Engineer: The target is a cupin domain-containing protein from Halobacteria: MPHQYTITQIRDLDREEAPKSGTAYGDLTAELGCTEIALRIWFLEPGDEITYHRETEQEELYYVIDGPGQMRIEGEAIEVPEDSVVRVPPESARQVFNDSPEGIHTWLIAGAPKDESEAEYIEL

The starting nanobody, numbered sequentially rather than by an antibody scheme, is: QVKLEESGGGSVQTGGSLRLTCAASGRISSSVIMGWFRQAPGKEREFVSGINLESGRTGYADSVKGRFTISRDNAKNTVDLQMNSLKPEDTAIYYCAALVRERRNGRSTREYYWGQGTQVTVSS

Folding the sequences together gives this model.
Amino acid sequence: MPHQYTITQIRDLDREEAPKSGTAYGDLTAELGCTEIALRIWFLEPGDEITYHRETEQEELYYVIDGPGQMRIEGEAIEVPEDSVVRVPPESARQVFNDSPEGIHTWLIAGAPKDESEAEYIEL
Amino acid sequence: QVKLEESGGGSVQTGGSLRLTCAASGRISSSVIMGWFRQAPGKEREFVSGINLESGRTGYADSVKGRFTISRDNAKNTVDLQMNSLKPEDTAIYYCAALVRERRNGRSTREYYWGQGTQVTVSS
């Protein structure tokens, strides 16, 4: 039997808005048919953010494609150089945000396990 | 709810300078970005410069870098745009804008507020 695989181009993805922040993303989990990994590509316009949260189980990798980007991790705001990857364990509170007056930050965010984790949202 | 009033526009010869001021009144929440857009006749409104009032981070369109300087006075709720080395291509209506993010019940919204515009004319 042939090996199954899926290829998609990010420019072909429909963009959706996150319910809590309105920030645009592409749902690569669904598009690629991932069974174990959650994967989204995020497009942060000026003033956009991903909601500050932690996870019960999901380990996450944050890759800033177009940056530099900004993260808040355990209350500390940091700048992440373009083309950097950040690992965040489930228990660490984290968010990405764009506090620049112009420019889109692009983040590829992966997490596993896909299904066995819940977000705990944290007030800033 | 937020009202913006521009001042400082006018006519100047090529190489001259103008200073625009935007005064904000009304309810200003956290994570406010203020700045300037411009629109020449028959063209789309374009970003000129902006400043994040909380972080102080600034941004400039490539066409104005090195010639324009944005500054804030949080005590007066004003943002100034110092425009030096003006060119005929800078002729436009300049609009103050405020990008306001409101967070309620774990959700957030993002809204632009606009001033009425002030004419800047640069003659050759």

Analyst: Every structure and binding effect discussed here is computed, not measured.

Engineer: What does R107→N in the binder's CDR3 do?

Analyst: Predicted binding is essentially unchanged. The arginine hydrogen-bonds to the backbone of target P19, while the shorter asparagine only grazes P19 and K20. That bond appears dispensable, and the starting design remains our reference.

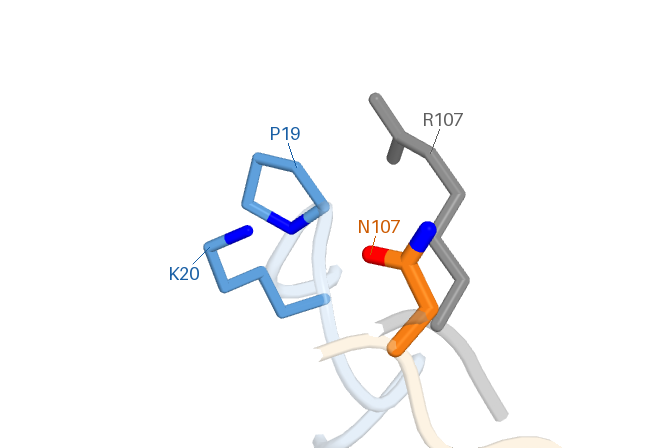
R107→N beside target P19 and K20, with the old side chain gray, the new one orange and target residues blue. The close-ups each come from a single predicted structure, whose polar contacts are dashed; the text counts only contacts that most of the models share.

Engineer: And R107→S at the same position?

Analyst: This mutant ranks about level with the reference. Serine also gives up the bond to target P19, and rests against K20 instead. With nothing gained, R107 stays.

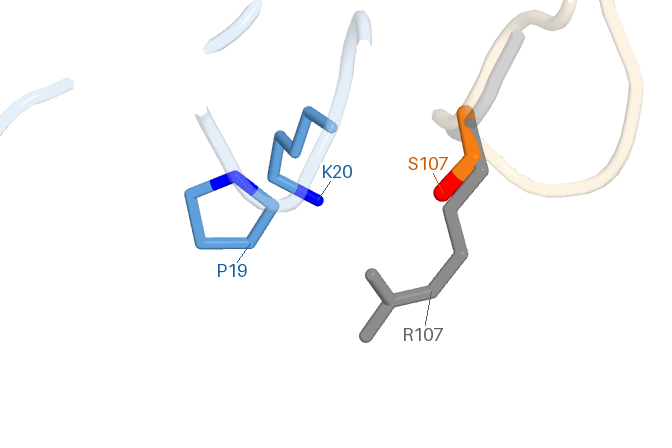
R107→S with target P19 and K20.

Engineer: How does I33→V in CDR1 fare?

Analyst: It scores below the reference. Valine still lies against target P101, but is a carbon smaller. Elsewhere, binder F47 loses contact with P101, binder R103 loses its salt bridge to target E49, and binder R107 its bond to target P19. The smaller side chain may let the binder sit differently.

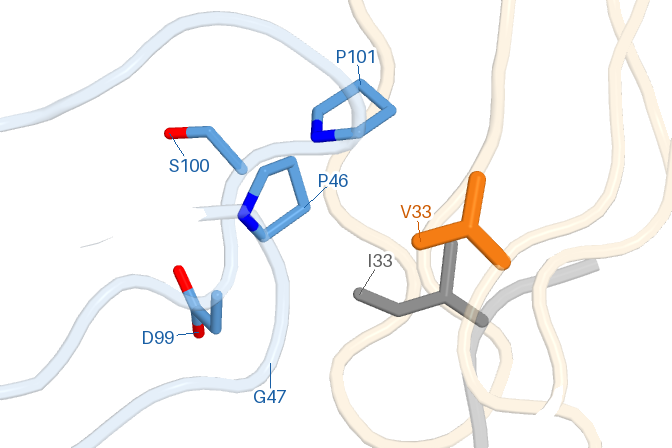
I33→V with target P46, D99, S100 and P101.

Engineer: What about I33→E?

Analyst: Predicted binding is sharply reduced. Isoleucine sits against target P101, but the glutamate mutant cannot be placed reliably, so there are no new contacts to read. A negative charge probably suits neither the nonpolar proline ring nor the target's nearby D99.

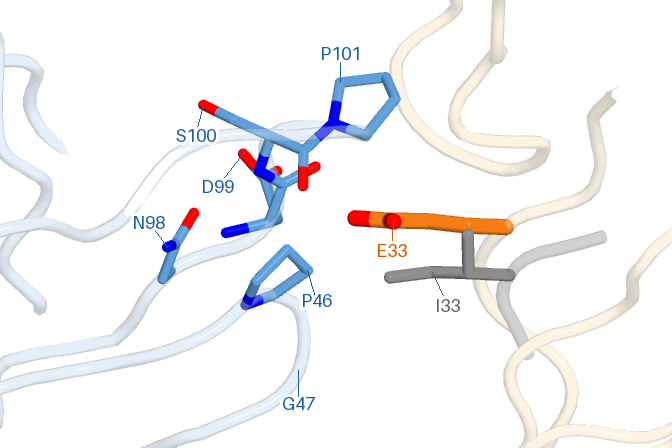
I33→E with target P46, G47 and N98 through P101.

Engineer: In CDR2, what comes of G50→N?

Analyst: It ranks far worse. The glycine only brushes target P101, and with asparagine the prediction finds no dependable binding arrangement. My inference is that there is too little room here for that side chain.

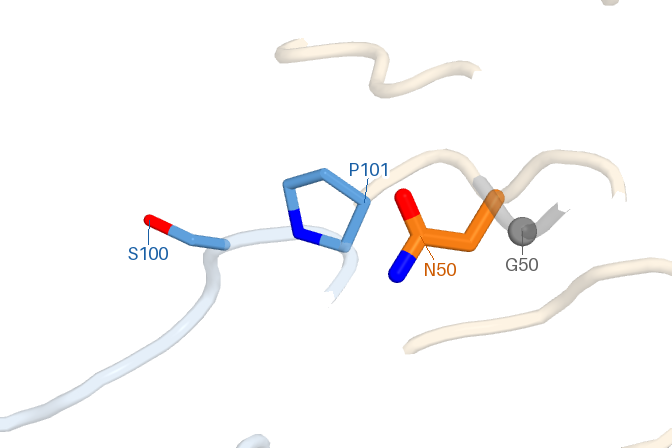
G50→N beside target S100 and P101.

Engineer: How does R110→K in CDR3 compare?

Analyst: It comes out ahead in the prediction and becomes the reference. Like arginine, lysine forms salt bridges with target E45 and D48 and a hydrogen bond to the backbone of P46. Either positive charge complements this acidic loop, and the contacts do not explain lysine's advantage.

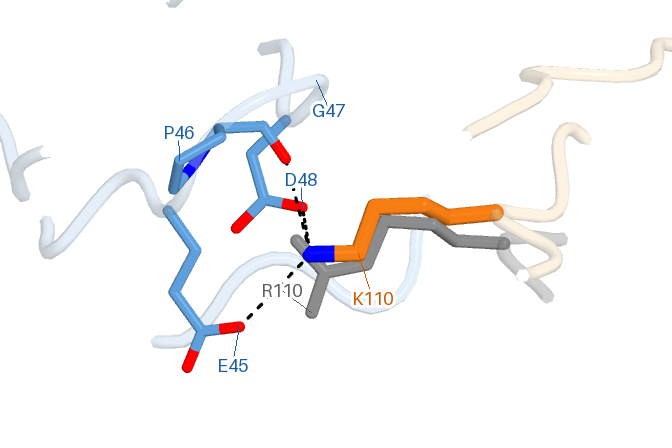
R110→K with target E45, P46, G47 and D48.

Engineer: With K110 in place, what does I33→V do?

Analyst: It again ranks worse. Valine keeps the contact with target P101, but this time binder R101 loses its salt bridge to target D48. The indirect losses differ between the two backgrounds, yet both suggest that isoleucine's extra bulk helps seat the binder. I33 stays.

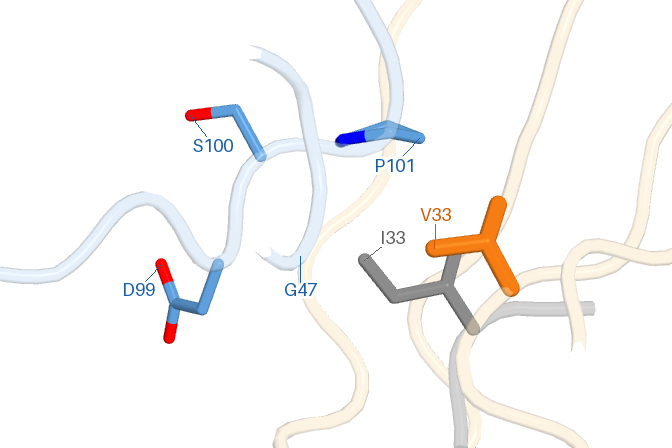
I33→V with target G47, D99, S100 and P101.

Engineer: What happens with T58→Y in CDR2?

Analyst: The mutant scores about the same as the reference. Threonine and tyrosine both merely skim target P101, so the ring finds little to engage. Binder R101 gains a salt bridge to target E49 without evident benefit, and the swap is dropped.

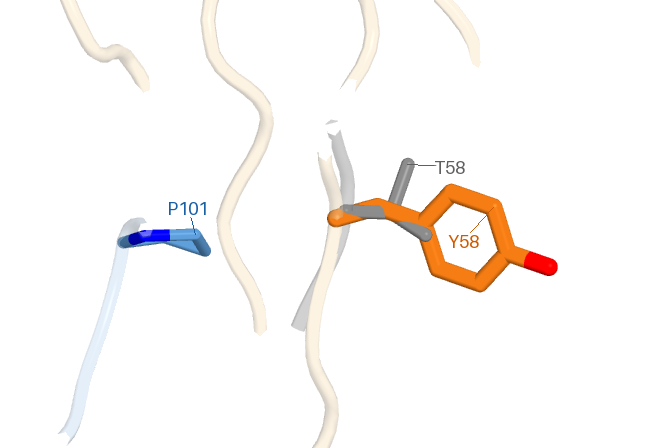
T58→Y beside target P101.

Engineer: And T58→K?

Analyst: Predicted binding holds steady, so T58 remains. Lysine has the same marginal contact with target P101 as threonine. Tolerance of both an aromatic and a charged residue suggests that this side chain points largely away from the interface.

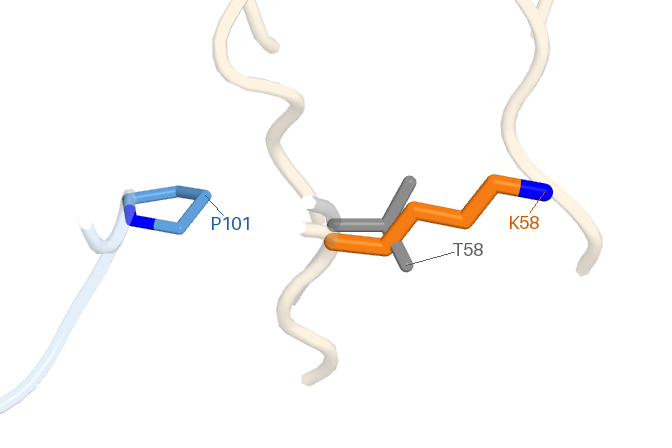
T58→K beside target P101.

Engineer: One position along, how does G59→N do?

Analyst: It falls far behind in the prediction. Glycine lies at the edge of contact with target P101 and E102, whereas asparagine presses against P101. Binder R101 even gains contacts with target D48 and E49, so the contacts do not account for the drop. Glycine may allow a close approach or a backbone shape that asparagine disturbs.

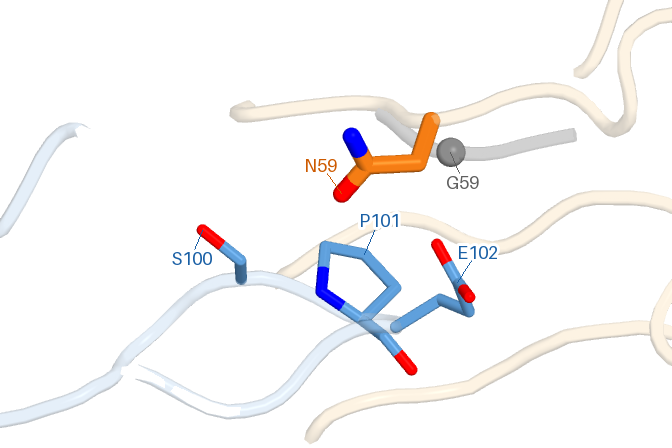
G59→N with target S100, P101 and E102.

Engineer: What is the effect of N52→G, also in CDR2?

Analyst: Predicted binding is improved, and this mutant, which retains K110, is the new reference. Asparagine's hydrogen bond to the backbone of target D99 disappears, and glycine hardly reaches D99 or P101. Binder F47 loses its packing with target P101 and E102, as does binder R57 with D99. In exchange, binder E54 forms a salt bridge with target R72, and the backbones of binder E54 and S55 hydrogen-bond to D99. Removing the side chain plausibly lets the loop settle into a better fit.

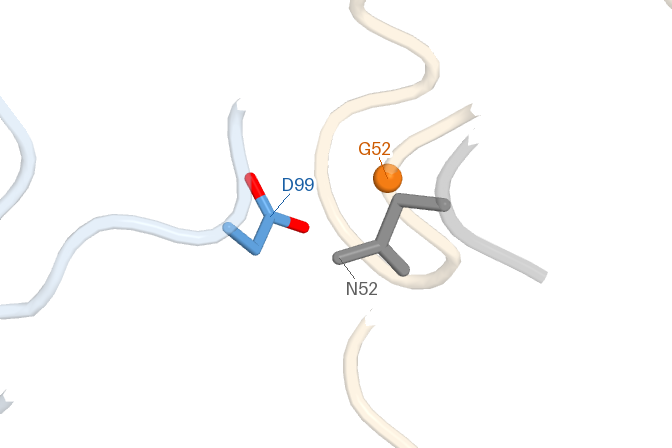
N52→G beside target D99.

Engineer: Back in CDR3, what about S108→A?

Analyst: It ranks roughly even with the reference and is not kept. Alanine loses serine's hydrogen bond to target E49 and leans on target S21. The backbone-to-backbone bond with target K20 survives, as it needs no hydroxyl. Changes elsewhere may cancel out: binder K110 gains a salt bridge to target E45, for example, while binder R103 loses its bridge to E49.

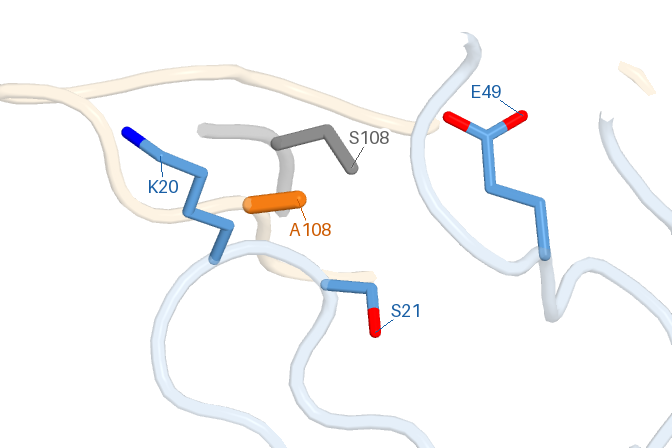
S108→A with target K20, S21 and E49.

Engineer: Where does G59→I in CDR2 land?

Analyst: It scores far below the reference. Isoleucine makes fuller contact with target P101 and E102 than glycine does. However, binder R57 comes away from target Q70 and S100, and the backbone of binder Y60 loses its hydrogen bond to E102. Polar and hydrophobic replacements both fare badly, which points to a need for glycine's small size or flexibility.

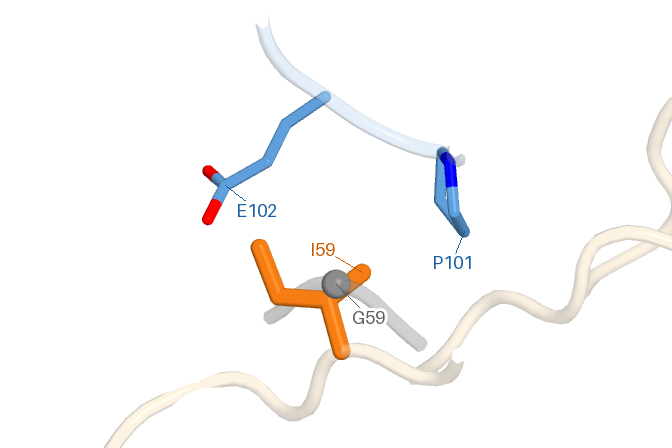
G59→I with target P101 and E102.

Engineer: What does S55→L in the same loop give?

Analyst: It ranks better and takes over as the reference. Serine hydrogen-bonds to target D99 through both backbone and side chain, whereas leucine nestles against Q70, A77, I78 and F97 on the target's strands. Covering that largely nonpolar patch probably outweighs the lost hydrogen bonds, which include those from binder E54 to D99 and binder R57 to target P68. Binder F47 also returns to target P101 and E102, and binder I33 picks up target S100.

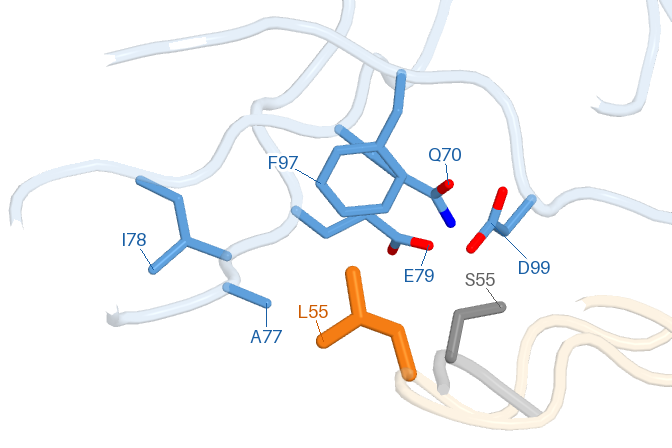
S55→L with target Q70, A77, I78, F97 and D99.

Engineer: And R103→L in CDR3?

Analyst: Predicted binding is about the same, so the reference stands. Arginine forms a salt bridge with target E49 and touches L124, while leucine makes no lasting contact. Binder L99 also slips off target P46. The salt bridge seems to add little, perhaps because it is exposed to water.

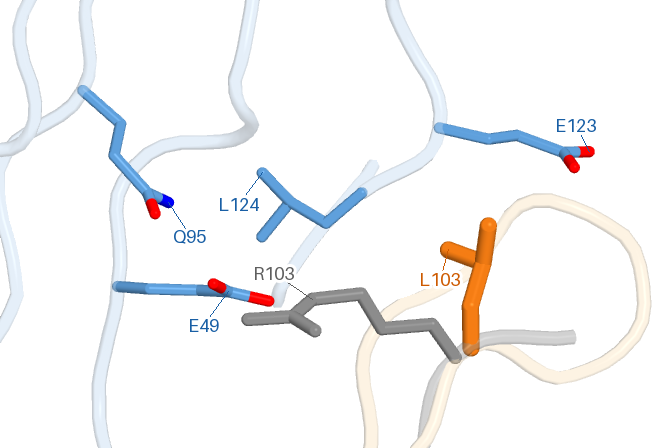
R103→L with target E49, Q95, E123 and L124.

Engineer: Which design is best overall?

Analyst: The one carrying R110→K, N52→G and S55→L. It ranks far better than the start, and its interface is predicted with confidence: QVKLEESGGGSVQTGGSLRLTCAASGRISSSVIMGWFRQAPGKEREFVSGIGLELGRTGYADSVKGRFTISRDNAKNTVDLQMNSLKPEDTAIYYCAALVRERRNGRSTKEYYWGQGTQVTVSS

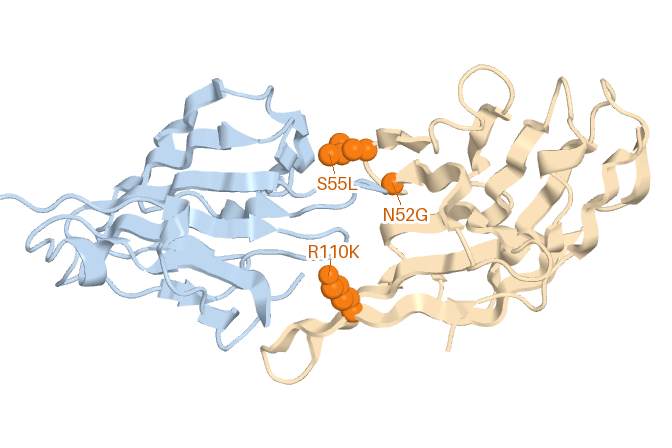
The whole final complex, with the target pale blue, the binder pale orange and side chains that differ from the start as orange spheres.

Engineer: What does this target want from a binder?

Analyst: The predictions favor a close, nonpolar fit around target P101, supplied by binder I33 and F47, with glycine kept at binder positions 50 and 59. They also favor glycine at 52, which seems to help binder E54 reach target R72, and a hydrophobic leucine at 55 for the patch around target I78 and F97.

The target's acidic loop from E45 to E49 is met by positive charges at binder 101 and 110, with lysine preferred to arginine at 110. Binder L99 covers target P46, and the backbone of binder 108 pairs with target K20.

Binder positions 58, 103, 107 and 108 tolerate the swaps tried but gain nothing from them. The changes to avoid are valine and especially glutamate at 33, and added bulk at 50 or 59, even where it creates new contacts.